A nanobody against a Hydrogenophilus DUF2249 protein

The surface that the binder covers on its target, a DUF2249 domain-containing protein from Hydrogenophilus, is mostly helical, with a proline-rich loop at one edge. It mixes aromatic and aliphatic side chains with acidic ones. The binder is a nanobody of 116 residues. All structures and outcomes below come from computation, so they are likely effects that no measurement has verified.

Target sequence: MSDPAVAHDKPWAEPPPGFTEVGCVTIDARTWLPPEPFNRTIETLETLHPDQWIRLLLYRHPLPLFDALDEWGWRYSCHDHGDGTVEIHIWKPLP

Starting nanobody: QVQLVESGGGLVQPRGSLRLSCAASGFVSSIKAISWYRQAPGKEREMVSTILSKSGSANYSDSVKGRFTISRDNAKNTVYLHMNSLKPEDTAVYYCNALAEGERPWGQGTQVTVSS

Co-folded model of the target and the binder:
């Protein structure tokens, strides 16, 4: 670390209601081509524990993924960052 | 359990067309999505297209966008991959895969060969 003034990006958005960073599963797909971000997210959802959630990082809003999440009953939120990163949180709805 | 059977593969000339079928049987109501994958000799299996069971919303890899179309016939429990403008690099074994509750079954595969 040669210069601490060269800051990293802003902190990621706060976890979804009822979740913490301990349960976060991060998928950084900012350099991936379609449909790999979609495929990897689906695979992760198959094994996601009730106390876990996904932080997905992209440079675009993934409309096909949103269609799937809506159809399957998952919740999600989008958090846009100044560097162009789209941070998407995905979690199971509370009862 | 869900079973998948692919058909429709064959030898075709460049710029030709072919339609693959993926017939689903068994507990088909558990299927959330059907995907097509392909694997060329010496390469990793790659996803080609996916169609959602409820809405029919479709997704494609960049390598096939504009040339391939995925569709379904719910009455026949069959998903199709319509392949147009075929190129030698489309030569592969094509597999269908189901995202079903509790399982991810694969079909046996069907060979597509685009002559040079």
């Amino acid at each position: 670390m040669s210069d601490p003034a060269v800051a990293h990006d802003k902190p990621w958005a706060e976890p979804p209601p009822g979740f913490t960073e301990v349960g976060c599963v991060t998928i950084d797909a900012r350099t991936w081509l379609p449909p790999e971000p979609f495929n990897r997210t689906i695979e992760t959802l198959e094994t996601l524990h009730p106390d876990q959630w996904i932080r997905l990082l992209l440079y675009r809003h993934p409309l096909p993924l949103f269609d799937a999440l809506d159809e399957w009953g998952w919740r999600y939120s989008c958090h846009d960052h100044g560097d162009g990163t789209v941070e998407i949180h995905i979690w199971k709805p509370l009862p | 359990q869900v079973q998948l059977v692919e058909s429709g593969g064959g030898l075709v000339q460049p710029r030709g067309s072919l339609r693959l079928s993926c017939a689903a049987s068994g507990f088909v109501s558990s299927i959330k999505a059907i995907s097509w994958y392909r694997q060329a000799p010496g390469k990793e299996r790659e996803m080609v297209s996916t169609i959602l069971s409820k809405s029919g919303s479709a997704n494609y890899s960049d390598s096939v966008k504009g040339r391939f179309t995925i569709s379904r016939d719910n009455a026949k429990n069959t998903v199709y991959l319509h392949m147009n403008s075929l190129k030698p690099e489309d030569t592969a074994v094509y597999y269908c895969n189901a995202l079903a509750e509790g399982e991810r079954p694969w079909g046996q595969g069907t060979q597509v060969t685009v002559s040079s």

Residues are numbered sequentially along each chain, not by an antibody convention. In the starting model, the nanobody's CDR2 lies along target residues P64, D67, A68, E71 and W72. CDR1 touches the target's W72, CDR3 reaches its I42, E46 and W72, and the framework meets its P34, P35 and N39. Every mutation is in the nanobody and is made on the best design so far, initially the starting sequence.

Round 1 tests L52N/L99H. L52, in CDR2, rests against target D67, A68, E71 and W72, while L99, in CDR3, lies against target I42, E46 and W72. Against the starting design, the L52N/L99H variant loses heavily on predicted affinity and is dropped. The model cannot place it reliably on the target, so its contacts are unknown. Two nonpolar side chains bordering the same tryptophan become polar at once, which plausibly weakens hydrophobic packing, but their separate effects cannot be told apart.

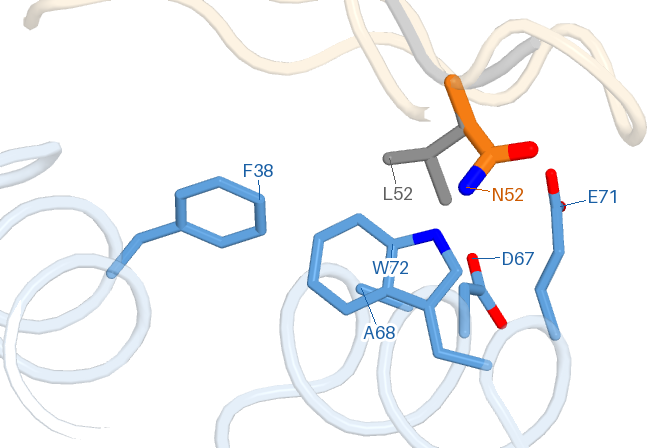
L52N, with the variant overlaid on the earlier pose near target F38, D67, A68, E71 and W72; in the close-ups, old side chains are gray, new ones orange and target residues blue. Throughout, dashed lines are the polar contacts of just the one model drawn; the description keeps to bonds found in a majority of the models.

Round 2 tests A33M in CDR1, where the alanine only grazes target W72. The computed result is tighter binding, and A33M is carried forward. The methionine settles against both F38 and W72 of the target. Its long, flexible, nonpolar side chain probably fills space between these aromatic residues that a methyl group leaves open. A hydrogen bond from framework Y37 to target N39 disappears, but the new packing appears to outweigh that loss.

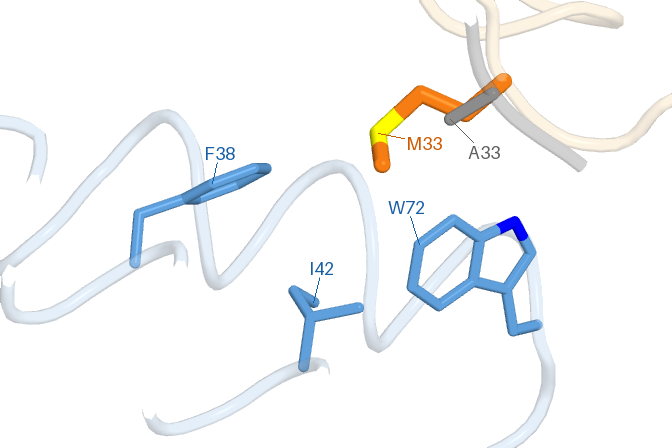
A33M beside target F38, I42 and W72.

Round 3 tests S55H/R104H. S55, in CDR2, hydrogen-bonds to target E71, with its backbone also taking part, and R104, in CDR3, lies against target E46 and forms a salt bridge with it. The predicted call for S55H/R104H is far worse, and both mutations are discarded. No dependable binding pose emerges. Histidine is bulkier than serine, and it is shorter than arginine and mostly uncharged at neutral pH, so the pairing with either glutamate could suffer.

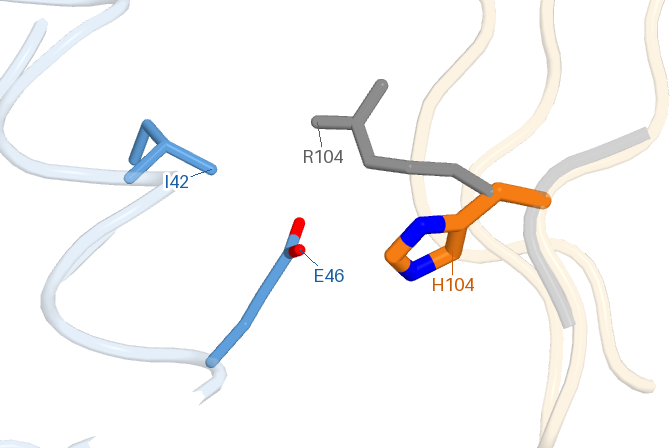
R104H, with the variant overlaid on the earlier pose near target I42 and E46.

Round 4 tests E101Y at a CDR3 position that has no persistent contact with the target. Against the best design so far, the variant roughly ties on predicted affinity, and E101 is retained. The tyrosine finds no lasting partner either. Removing a negative charge might be expected to help near an acidic surface, but this position seems to lie too far from the target for its chemistry to matter much.

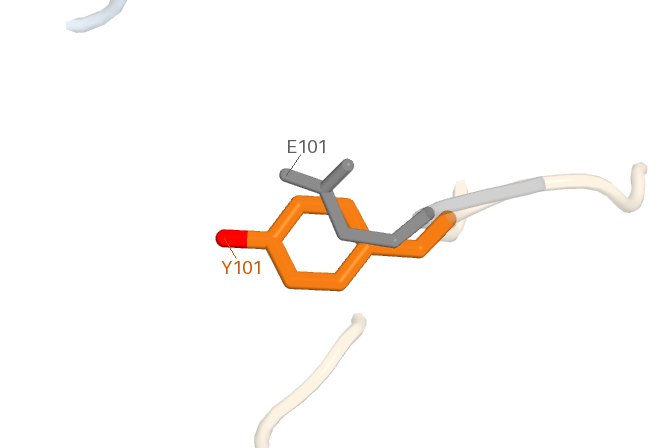
E101Y, with no target residue near enough to be shown.

Round 5 tests S57H/N59L, both in CDR2. S57 sits against target D67 and hydrogen-bonds to it, and N59 touches target P64. Binding is computed to be weaker, so the pair is not kept. H57 still hydrogen-bonds to D67 but now rests on P64 instead, while L59 contacts both P64 and F38 of the target. The added contacts do not explain the decline. Two larger side chains may crowd each other around the proline, although neither can be blamed individually.

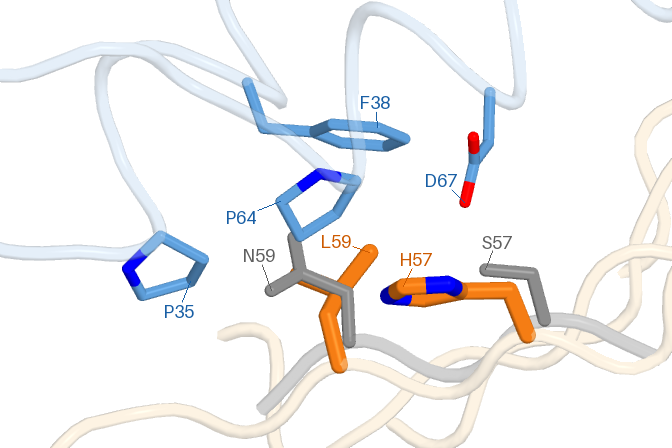
S57H and N59L with target P35, F38, P64 and D67.

Round 6 tests K54R/A58P, also in CDR2. K54 lies against target E71 and makes a backbone hydrogen bond to it, whereas A58 has no regular contact with the target. The predicted call is better, and both mutations join A33M in the best design so far. R54 reproduces the lysine's contacts, and P58 just brushes target P64, so the contacts say little about the gain. Arginine keeps a positive charge near the glutamate, and proline may stiffen the backbone in a shape suited to binding. Either or both could be responsible.

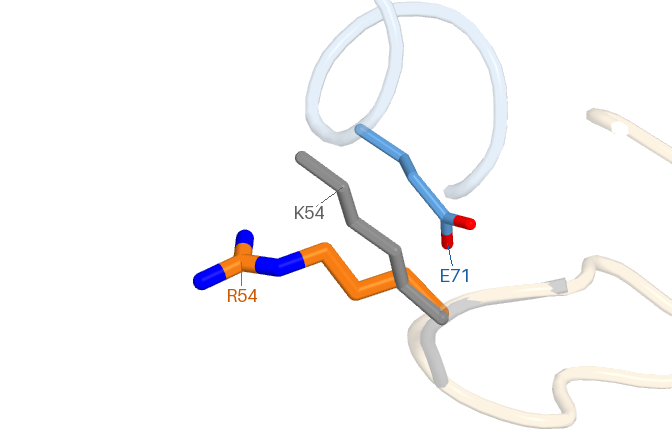
K54R next to target E71.

Round 7 tests S30E/K32S in CDR1. S30 makes no sustained contact, while K32 leans on target W72. Against the best design so far, this variant loses by a wide margin on predicted affinity and is set aside. Its position on the target is left uncertain. Serine lacks the long hydrocarbon stem that lets lysine lie along an aromatic ring. The pair also removes a positive charge and adds a negative one, which may be unfavorable when approaching an acidic patch.

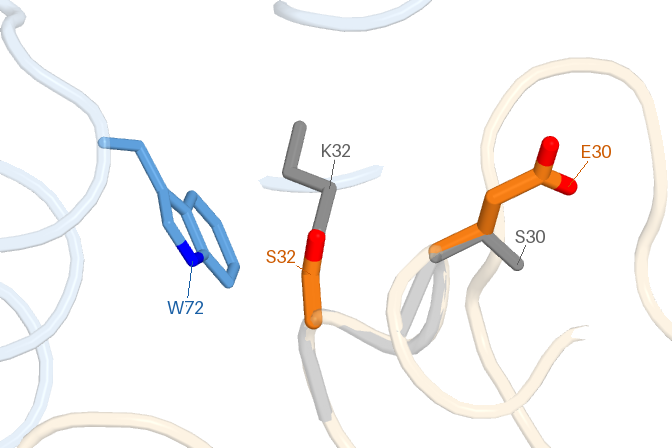
S30E and K32S, with the variant overlaid on the earlier pose near target W72.

Round 8 tests S55P, at the CDR2 serine that hydrogen-bonds to target E71. The computation gives weaker binding, and the serine stays. Proline has neither a hydroxyl nor a backbone amide hydrogen, and P55 merely skims target E71 and W72. The nanobody also shifts on the target: K32 loses W72, and M33 leaves F38 and W72 for N39. New contacts, a hydrogen bond from nanobody S35 to target N39 and packing of nanobody M47 against target E36, do not compensate. The hydrogen bonds at position 55 therefore seem to help hold the whole nanobody in register.

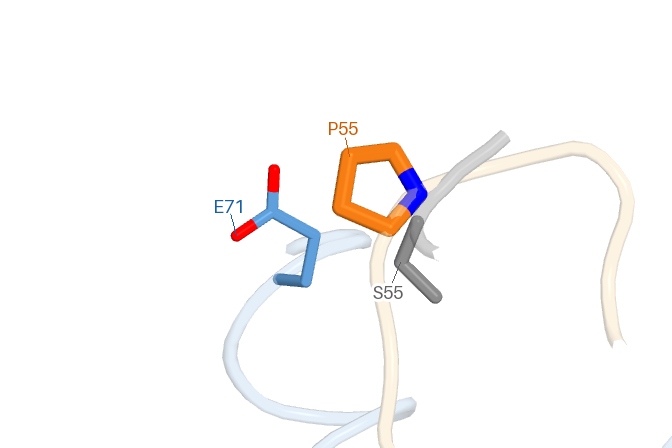
S55P near target E71, with the earlier binder overlaid on the new pose.

Round 9 tests K32I/P58W. K32, in CDR1, contacts target W72, and P58, in CDR2, lightly touches target P64. The predicted call is much worse, and neither mutation is adopted. The model yields no trustworthy arrangement of the complex. Isoleucine is nonpolar but lacks lysine's reach and charge, and tryptophan puts a large ring system in place of a compact backbone constraint. Both variants that replace K32 fare badly, but each carries a second mutation, so the case for lysine is only suggestive.

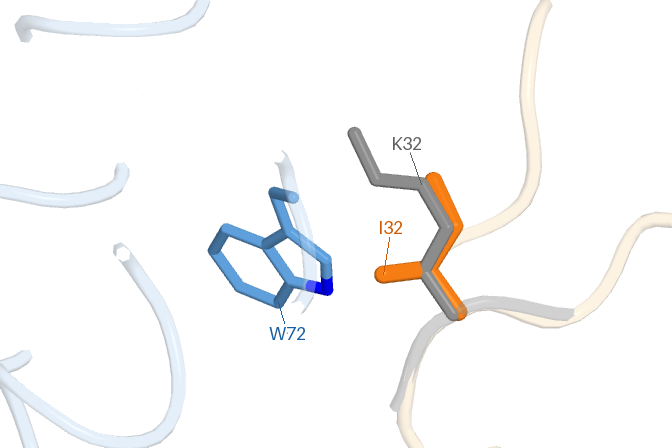
K32I, with the variant overlaid on the earlier pose near target W72.

Round 10 tests P58I/R104L. P58 sits at the fringe of target P64, and R104 forms the CDR3 salt bridge to target E46. Against the best design so far, the variant suffers a large loss in predicted affinity and is not retained. It has no well-defined pose. Leucine cannot pair with a carboxylate, so losing the salt bridge is a reasonable explanation, though the removal of the proline may contribute too.

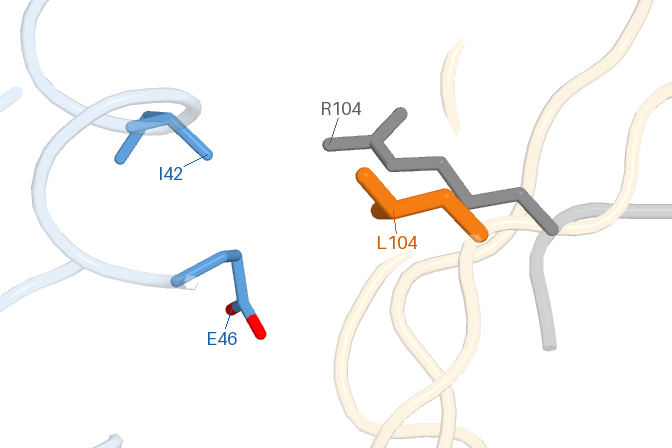
R104L beside target I42 and E46.

Round 11 tests I34T/L52M. I34, in CDR1, has no consistent target contact, and L52 in the current design lies against target D67, A68 and E71. Computed binding is much weaker, and the pair is rejected. No reliable complex is obtained. Methionine preserves the nonpolar character of position 52 but changes its shape. Position 34 typically points into a nanobody's core, where a polar threonine could unsettle CDR1, so the cause may lie in the fold as well as at the interface.

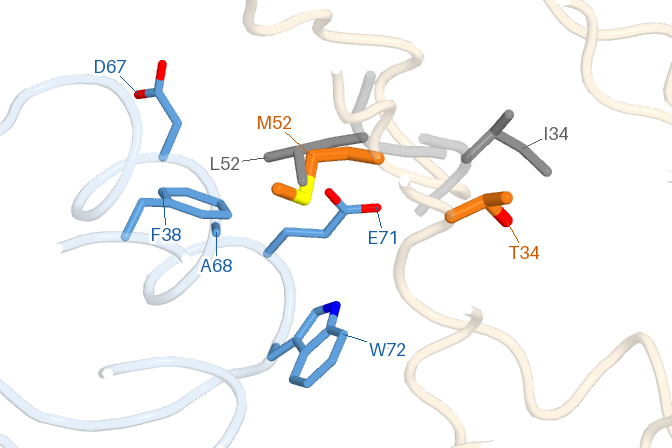
I34T and L52M with target F38, D67, A68, E71 and W72.

Round 12 tests N59F, at the CDR2 asparagine that rests on target P64. The predicted call is worse, and N59 remains. The phenylalanine keeps the P64 contact and extends to target P35 and F38. As with leucine in round 5, a larger hydrophobic residue here touches more of the target in a design that fares less well. The contacts alone do not account for this, but the site may suit a modest polar side chain better than a bulky nonpolar one.

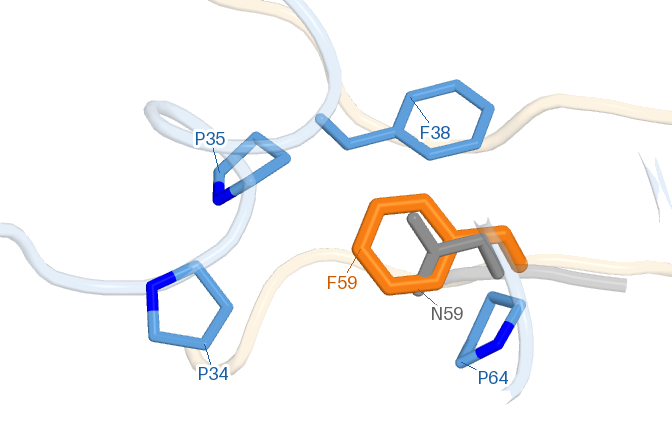
N59F among target P34, P35, F38 and P64.

Round 13 tests M33S/R54K. M33 lies against target F38 and W72, while R54 touches target E71 and hydrogen-bonds to it through the backbone. Against the best design so far, the variant falls far behind on predicted affinity, so M33 and R54 are kept. S33 loses F38 and only grazes W72, and a regained contact between nanobody L52 and W72 does not make up the difference. K54 makes the same contacts as the arginine. Together with round 2, this points to the lost methionine packing as the likelier cause, although the lysine's share is not isolated.

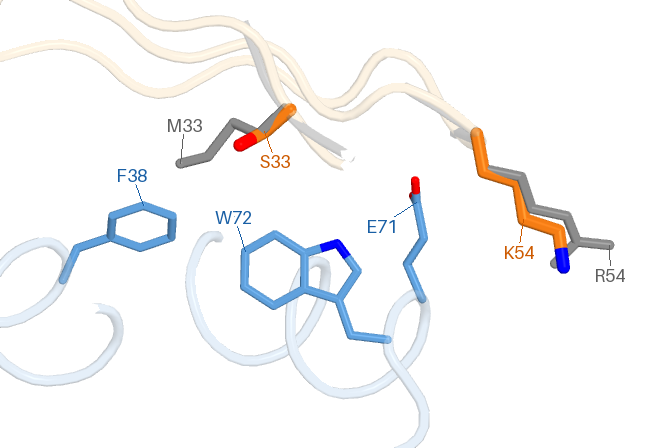
M33S and R54K with target F38, E71 and W72.

Round 14 tests R104F, at the arginine paired with target E46. The computed outcome is far weaker binding, and the mutation is discarded. The model cannot settle on a pose. Because this mutation stands alone, it shows that changing position 104 is enough to cause a large predicted loss. Histidine, leucine and phenylalanine all lack arginine's combination of reach and stable positive charge, and all occur in variants that fare very poorly. The salt bridge is thus probably an anchor that bulk cannot replace.

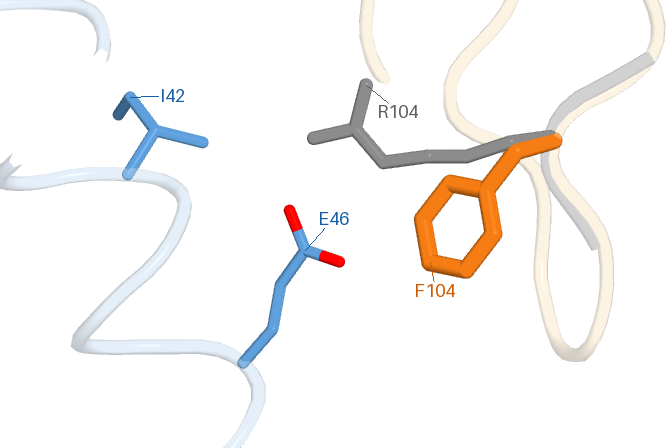
R104F, with the variant overlaid on the earlier pose near target I42 and E46.

Round 15 tests M33L, at the CDR1 methionine that contacts target F38 and W72. The predicted call is worse, and methionine is retained. Leucine touches the same aromatic residues, so the difference is not one of partners. A shorter, branched side chain probably fits between them less closely than a flexible, unbranched one. This reading also agrees with the poorer results for alanine and serine, which hardly reach the site.

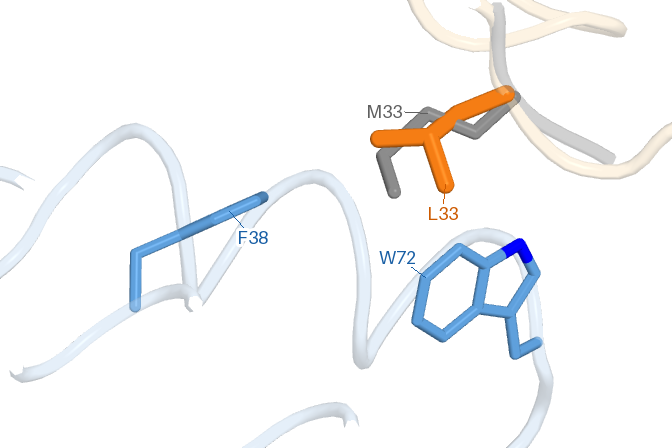
M33L beside target F38 and W72.

Round 16 tests L52I, at the CDR2 leucine lying along target D67, A68 and E71. Against the best design so far, the variant loses heavily on predicted affinity and is not kept. It cannot be positioned with any certainty. Isoleucine matches leucine in size and is similarly hydrophobic, but it branches closer to the backbone, which may disturb either the fit against the helix or the shape of CDR2. A strict shape requirement would also be consistent with the asparagine and methionine variants, though both carry other mutations.

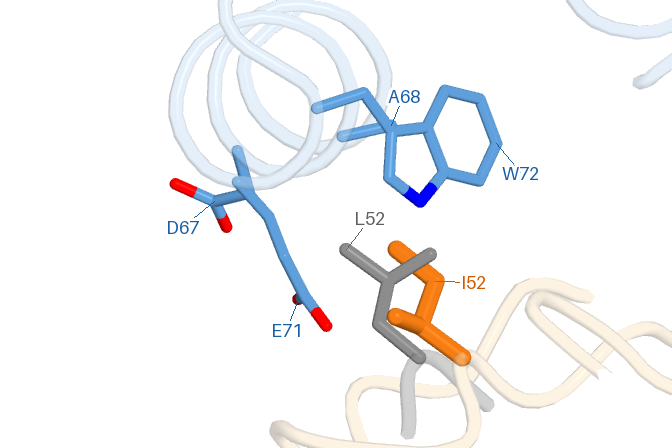
L52I, with the variant overlaid on the earlier pose near target D67, A68, E71 and W72.

The best design overall is A33M/K54R/A58P, reached in round 6. It is predicted to bind far better than the starting nanobody, and its modelled interface is of moderate confidence.

Final nanobody: QVQLVESGGGLVQPRGSLRLSCAASGFVSSIKMISWYRQAPGKEREMVSTILSRSGSPNYSDSVKGRFTISRDNAKNTVYLHMNSLKPEDTAVYYCNALAEGERPWGQGTQVTVSS

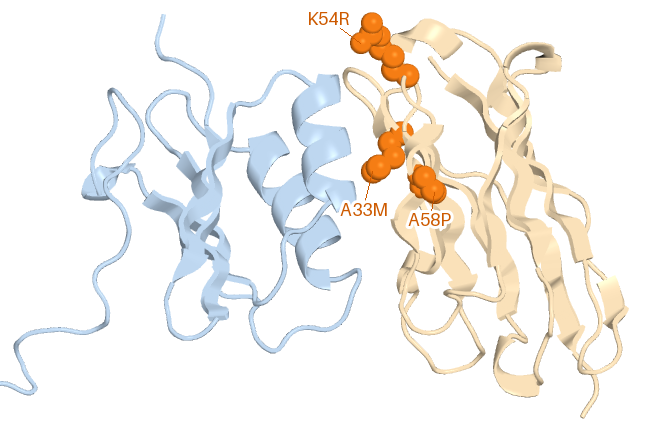
The final complex, with the target in pale blue, the nanobody in pale orange and the side chains that differ from the start as orange spheres.

The predictions favor a binder that fits the target's aromatic residues closely and gives its acidic residues polar partners. The clearest preferences, each supported by a single mutation, are a flexible methionine at 33 against target F38 and W72, leucine at 52 along the helix bearing A68, a hydrogen-bonding serine at 55 for E71, arginine at 104 for E46, and asparagine over a bulky hydrophobic residue at 59 beside P64. Evidence from paired mutations also supports keeping nanobody K32 and L99 against W72, S57 at D67, and R54 together with P58. Framework residues M47, S61 and D62 cover the target's P34, P35 and N39 but remain untested, and position 101 appears to matter little. The changes to avoid, according to the model, are removing the charge at 104, placing proline at 55, shortening or branching the side chain at 33, reshaping the leucine at 52, and adding hydrophobic bulk at 59 merely to touch more of the target.